Client: Which surface of the target does this nanobody cover?

Consultant: It covers a helical face of a tail assembly chaperone, where aromatic and aliphatic side chains lie among charged and polar ones. All structures and outcomes here are computed predictions, untested by experiment.

Client: Here is the target: MAKQKLSIDTGVQEFEINGSGVLRFNPSDPNVYNRFTEMLEKVQAVENELVEKAGQLPKEDNGVAALALLADADRKTKAALQEAFGKENDFDQLLDGVNLMAVAGNGERVVTNLLDALRPIVQEGASRFYEEKANAAVAKAQANREARRAAGHK

And the starting nanobody: QVQLQESGGGLVQAGGSLRLSCTTSGRTFMILTISWFRQAPGEEREFVGAINVYFGVTDYADSVKGRFTISRDNAKNTFYLQMNSLKTEDTAVYYCAASLKATVRSPDEVDYWGQGTQVTVSS

A model of the two together, with the target as the first chain:
């Protein structure tokens, strides 16, 4: 007996990354907002740890320890992003294996450019969710007033 | 690192209006709350109002509610404090503030401060 299939519209939208990768999530999902803000804290902690540990490397280091620190920071950062946007989004694949701690052409870390691009999408989704919640509350209040009038005996 | 630059301060007559601007730069994705504080000579910094950067929800001190409005221009990373019906007691240095927290009620919750802009309301 074959398994039955359920198709649930979760409001997921698709965003092309650099013309080839596709990030999929619902920007109006309040769980995304909560995980996104938690992810920002984790990314900052990863960056702080990287700077601290890099500053503790001996002068005689042959560069292998520094590369290992960057690889570890990249892995932790990509994991934090995946936690925020959902397990189907593999940020290593989405960014074609680029190290998120690498410096981009504009002098910023790649992760900074990524978060600058994602913030307005998450921000617009959060604003829309709040507007929809406020509109539903107004509609419910109007329905309650009408119900009281219909039941009233004054 | 987040940087804040206020502008728009000046001298205005009581009953008048003034709009302050706060432009944010740097790692602005970290900012959850933009707020305005003010400080008169010899006093502590006083909360004026705040906006949640994601939801756009605003909160105001009772002393300014109905007279002051916070708004934003997301395309310019700029926030505004529109001050109407100004009173002489509104005279202060006004500070834009950024926080990595979702709500801000006191100066201790601020992570980044602007340098301030003077607002003087004459009678």

How do they meet?

Consultant: Mainly through the binder's CDR1 and CDR2 loops, with hydrogen bonds from the framework. Numbering runs sequentially along each chain, without an antibody scheme. Each round is compared with the working design, meaning the best variant so far.

Client: What does F55K, in CDR2, do?

Consultant: The modelled interface improves greatly. Phe55 rests against the target's Tyr33 and Ala126, whereas lysine lies against Tyr33 and Tyr130. Elsewhere, binder Asn52 gains a hydrogen bond to target Tyr33, and binder Asn74 settles against target Gln123. A flexible chain may fit beside these tyrosines better than a rigid ring. F55K enters the working design.

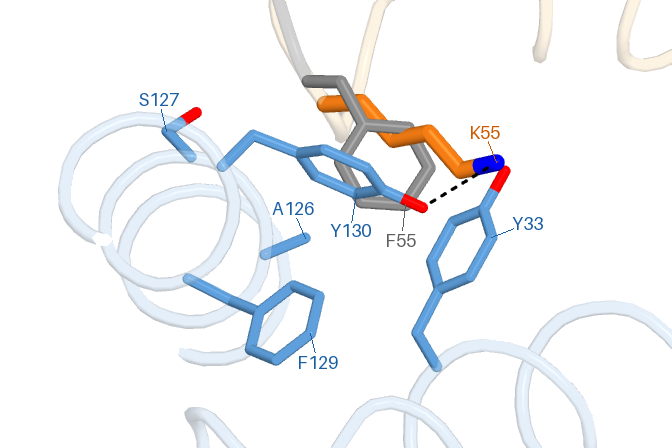
F55K, with the old side chain in gray, the new in orange, and target residues including Tyr33, Ala126 and Tyr130 in blue. Throughout, dashed lines are the polar contacts of just the one model drawn; the description keeps to bonds found in a majority of the models.

Client: How about F29L in CDR1 together with Y54I in CDR2?

Consultant: The predicted effect is strongly negative. Phe29 normally nestles against the target's Leu40, Thr112, Leu115, Asp116 and Arg119. Tyr54 meets target Tyr33, Phe36, Arg119, Val122 and Gln123, with backbone hydrogen bonds to Ser127. After the swaps, the nanobody has no reliable placement. Smaller side chains may leave these surfaces underfilled, though the round cannot apportion the loss.

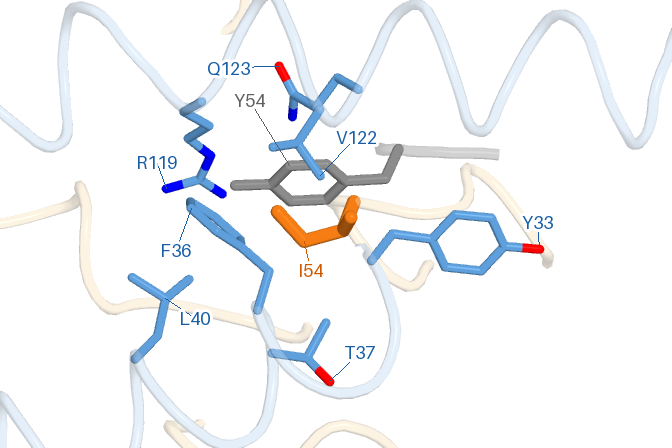
Y54I among target residues including Tyr33, Phe36, Arg119 and Val122.

Client: And N52I, in CDR2?

Consultant: The modelled interface deteriorates sharply. Isoleucine cannot reproduce the hydrogen bond from Asn52 to target Tyr33, and the binder's position becomes uncertain. That suggests a small polar side chain suits this spot.

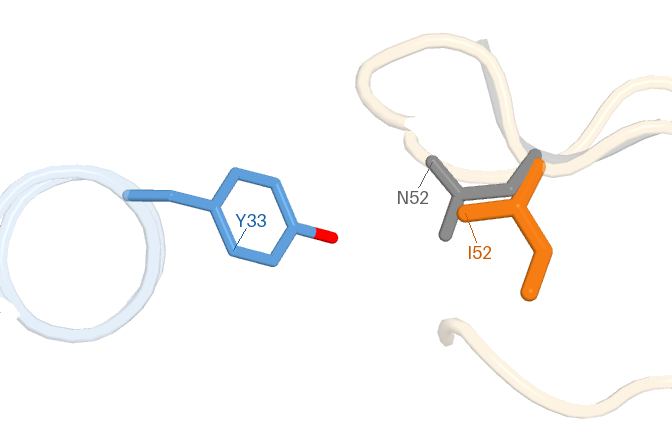
N52I beside target Tyr33, with the variant overlaid on the earlier design's pose.

Client: What happens next door with V53P?

Consultant: Here the predicted effect is positive. Proline keeps valine's backbone hydrogen bond to target Gln123, while binder Arg27 gains a hydrogen bond to target Thr112. The local contact is unchanged, but proline restricts the backbone and may steady CDR2 in a useful shape. The working design now carries F55K and V53P.

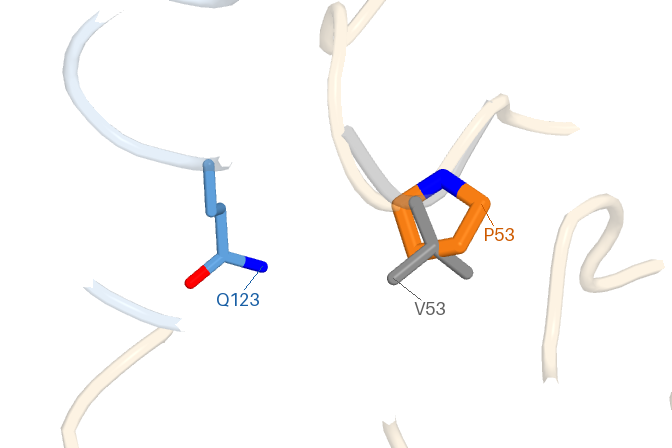
V53P next to target Gln123.

Client: Suppose R27A, in CDR1, is paired with K55N?

Consultant: That pair has a large negative predicted effect. Arg27 forms a salt bridge with target Glu47 besides its bond to Thr112. Lys55 lies along the target's Tyr33 and Tyr130, and in this working design also hydrogen-bonds to the latter. The variant finds no dependable arrangement. Alanine removes the charge and asparagine shortens the reach, so either or both could be responsible.

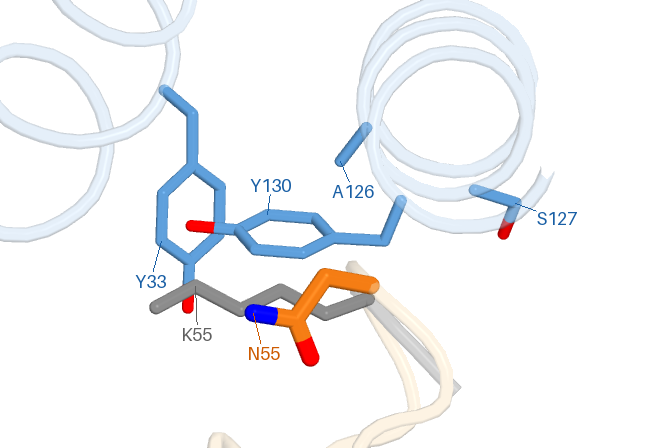
K55N near target Tyr33, Ala126, Ser127 and Tyr130, superimposed on the earlier design's pose.

Client: How does Y54W fare?

Consultant: With this swap the modelled interface deteriorates severely. Tyrosine's broad contact, spanning the target's Tyr33 and Phe36 across to Val122 and Gln123, gives way to a complex too uncertain to interpret. Tryptophan is still aromatic, but its double ring may be the wrong size or shape for that space.

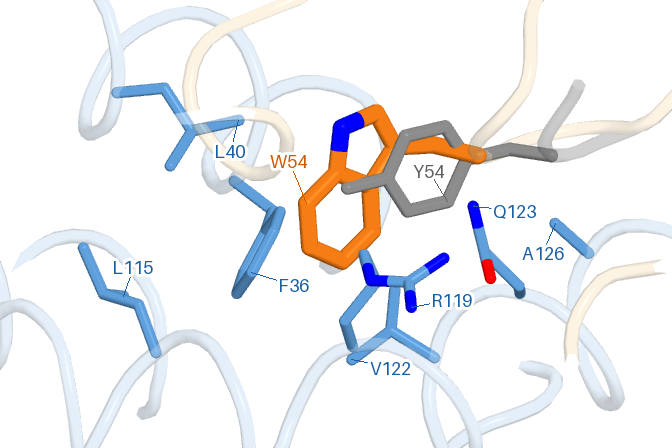
Y54W amid target residues including Phe36, Leu40, Arg119 and Val122.

Client: And tryptophan in CDR1, with F29W?

Consultant: The predicted effect is negative. Trp29 retains phenylalanine's contacts with target Leu40, Leu115, Asp116 and Arg119, and adds a hydrogen bond to Asp116, but loses Thr112. Binder Met30 also leaves target Leu40, and binder Arg27 comes near the similarly charged target Arg109. The larger ring seems to disturb its neighbours by more than the new bond repays.

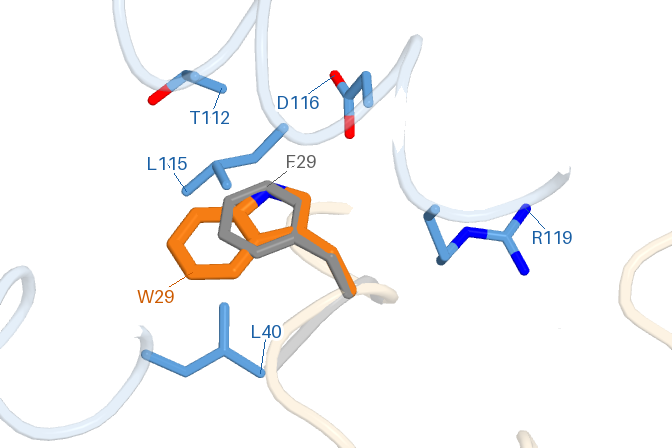
F29W with target Leu40, Thr112, Leu115, Asp116 and Arg119.

Client: What does K55M give?

Consultant: The modelled interface is about as good as before. Methionine stays against target Tyr33 and trades lysine's packing and hydrogen bond with Tyr130 for contact with Ala126 and Phe129. A positive charge therefore looks dispensable here. What lysine and methionine share, and the original phenylalanine lacks, is a long, flexible, unbranched chain. The working design keeps Lys55.

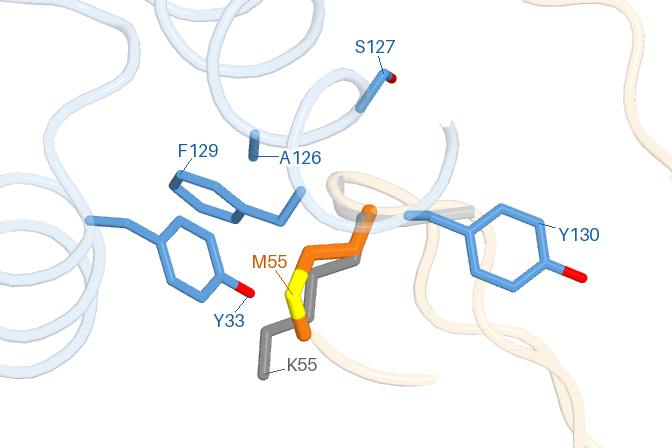
K55M alongside target residues including Tyr33, Ala126, Phe129 and Tyr130.

Client: What about R27E?

Consultant: A strongly negative effect is predicted. Arginine's salt bridge to target Glu47 and hydrogen bond to Thr112 are replaced by no trustworthy binding geometry. Glutamate would set a negative charge near that of Glu47, so repulsion is a plausible cause.

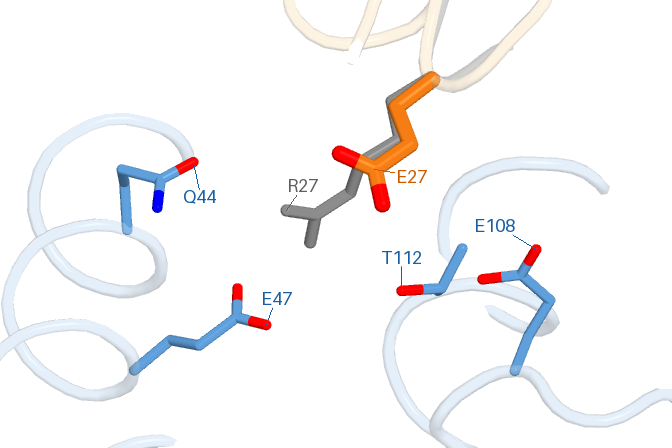
R27E laid onto the earlier design's pose, near target Gln44, Glu47, Glu108 and Thr112.

Client: And M30R, also in CDR1?

Consultant: The modelled interface deteriorates greatly. Met30 lies against the target's Leu40 and Gln44, and with arginine there the binder cannot be placed with confidence. A bulky charged group is probably hard to accommodate against the nonpolar leucine.

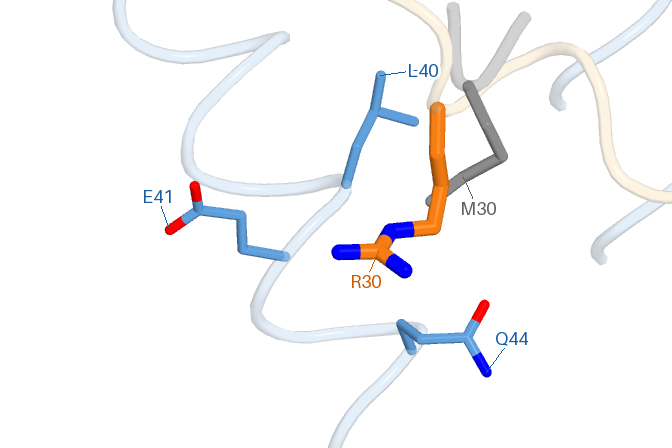
M30R by target Leu40, Glu41 and Gln44.

Client: How does the round combining R27H and P53Y turn out?

Consultant: Its predicted effect is heavily negative. The working design links Arg27 to target Glu47 and Thr112, and the Pro53 backbone to target Gln123, while the variant has no settled orientation. Histidine is shorter than arginine and mostly neutral, and tyrosine adds bulk while releasing proline's constraint. Their contributions cannot be separated.

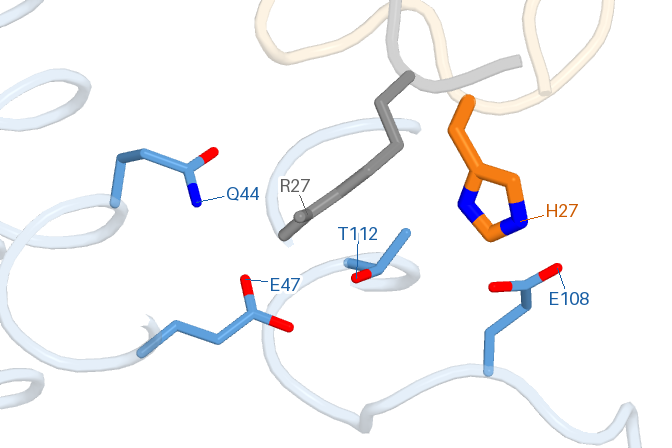
R27H with target Gln44, Glu47, Glu108 and Thr112.

Client: What of F29I with K55Y?

Consultant: Together they make the modelled interface deteriorate sharply. Neither Phe29's contacts around target Leu40 and Leu115 nor Lys55's with target Tyr33 and Tyr130 have a reliable counterpart in the variant. Isoleucine may cover too little, and tyrosine puts a rigid ring back at binder position 55, but neither swap is tested alone.

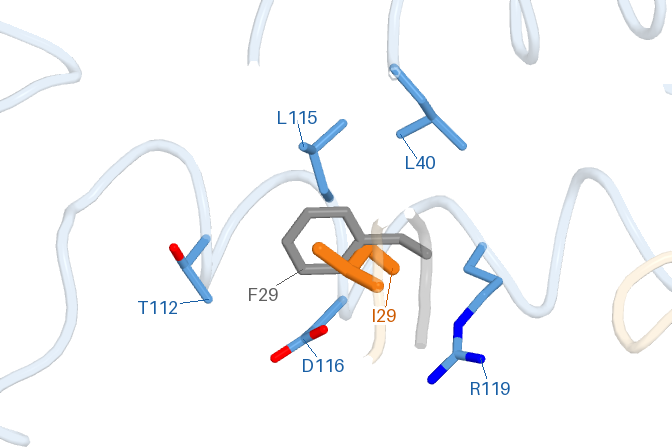
F29I among target Leu40, Thr112, Leu115, Asp116 and Arg119.

Client: And Y54L by itself?

Consultant: The predicted effect is large and negative. Where tyrosine sits among the target's Tyr33, Phe36, Arg119, Val122 and Gln123, leucine yields no convincing complex. Since the larger tryptophan also fares poorly, the site appears to favor tyrosine's particular size and shape over hydrophobicity alone.

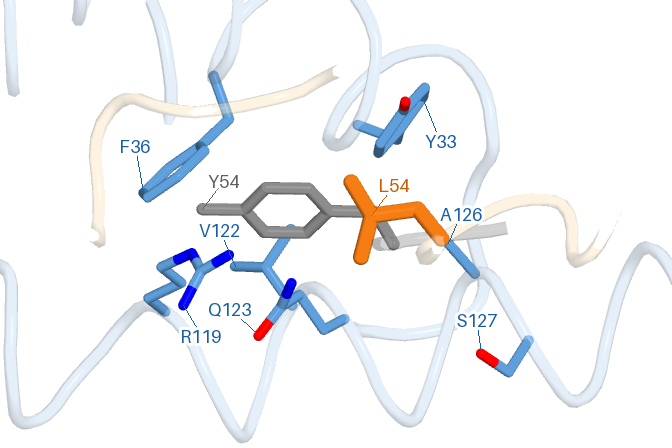
Y54L with target residues including Tyr33, Phe36, Val122 and Ser127.

Client: What does G26Y do in CDR1?

Consultant: The modelled interface deteriorates drastically. Gly26 only grazes target Asp116, yet with tyrosine the nanobody's placement is unresolved, so the contacts do not explain the result. Glycine may permit a backbone turn that the loop needs, or there may be no room for a ring.

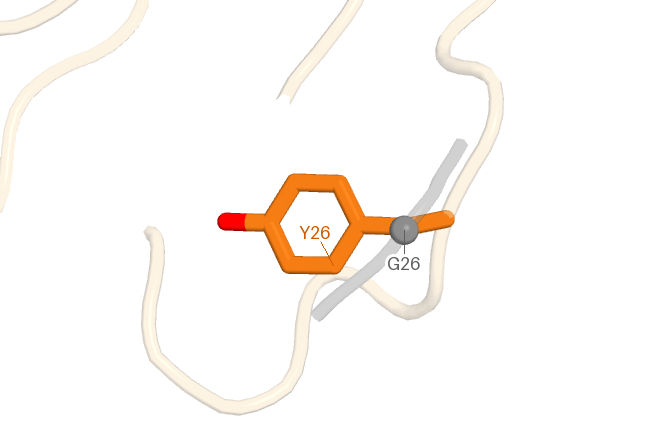
G26Y overlaid on the earlier design's pose, with no target residue near enough to draw.

Client: How about M30I?

Consultant: The prediction is a strongly negative effect. Methionine reaches both Leu40 and Gln44 on the target, whereas isoleucine merely brushes Leu40. Both side chains are hydrophobic, but isoleucine is shorter and branches near the backbone. Taken with M30R, this suggests the position needs reach and nonpolar character together.

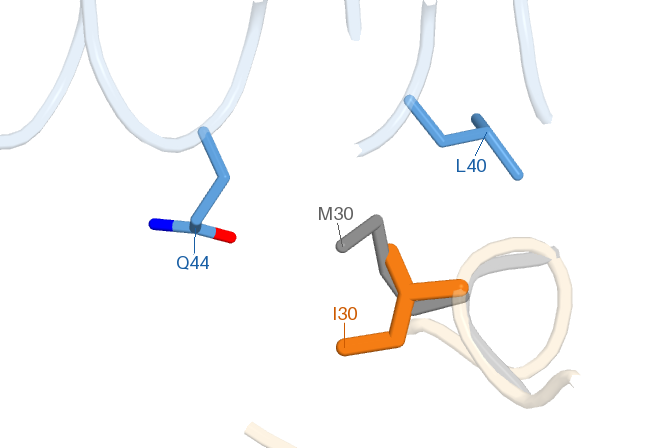
M30I beside target Leu40 and Gln44.

Client: And D108S, in CDR3?

Consultant: The predicted effect is essentially neutral. Neither aspartate nor serine makes lasting contact with the target, which probably explains why removing the charge matters so little. Asp108 stays in the working design.

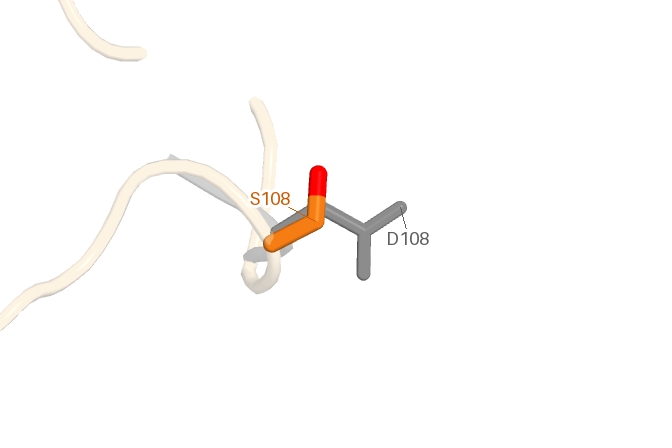
D108S, with no target residue close enough to show.

Client: What comes of A102E with T103S, in the same loop?

Consultant: The modelled interface improves. Ala102 has no persistent target contact, but Glu102 reaches the target's Tyr33, resting against it and forming a hydrogen bond. Binder position 103 makes no stable contact as either threonine or serine. The contacts point to glutamate, whose carboxylate is a good partner for a tyrosine hydroxyl, though no variant isolates it. Both swaps join the working design.

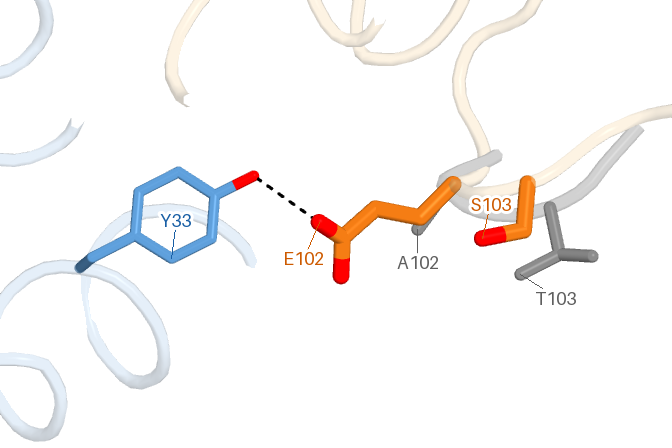
A102E and T103S with target Tyr33.

Client: Which design ranks best overall?

Consultant: The one carrying F55K, V53P, A102E and T103S. Its modelled interface improves greatly on the start and is predicted with confidence.

Its sequence is: QVQLQESGGGLVQAGGSLRLSCTTSGRTFMILTISWFRQAPGEEREFVGAINPYKGVTDYADSVKGRFTISRDNAKNTFYLQMNSLKTEDTAVYYCAASLKESVRSPDEVDYWGQGTQVTVSS

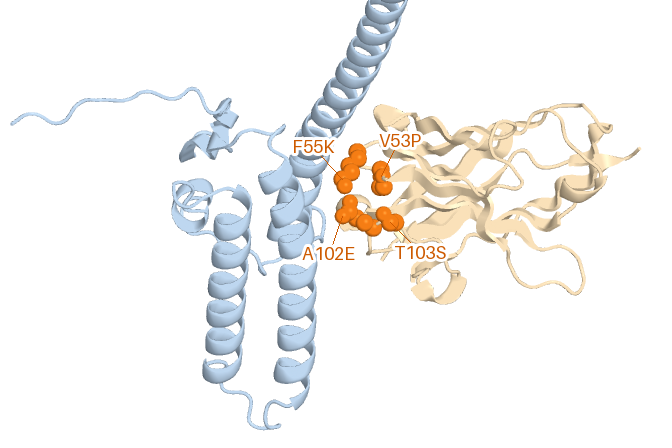
The whole final complex, with the target in pale blue, the binder in pale orange and the side chains that differ from the start as orange spheres.

Client: So what does this target want from a binder?

Consultant: The predictions favor an interface built around the binder's Phe29 and Tyr54, the first against the target's Leu40 and Leu115, the second by Phe36 and Val122. In CDR1 they also favor glycine at 26, a long positive side chain at 27 facing target Glu47, and methionine's nonpolar reach at 30.

In CDR2, the preference is for polar Asn52, proline at 53 and a flexible lysine or methionine at 55. Target Tyr33 is a hub for binder positions 52, 54 and 55, and for Glu102, which is favored in combination with Ser103. The framework's Arg72, Asn74 and Asn77 hydrogen-bond to target Ser127, Gln123 and Arg119 respectively, although no swap tests them.

The predictions argue against tryptophan at binder position 29 or 54, leucine at 54, a negative charge at 27, arginine or isoleucine at 30, isoleucine at 52 and a bulky ring at 26. Smaller aliphatic residues at 29 also look unpromising, though they appear only in paired swaps.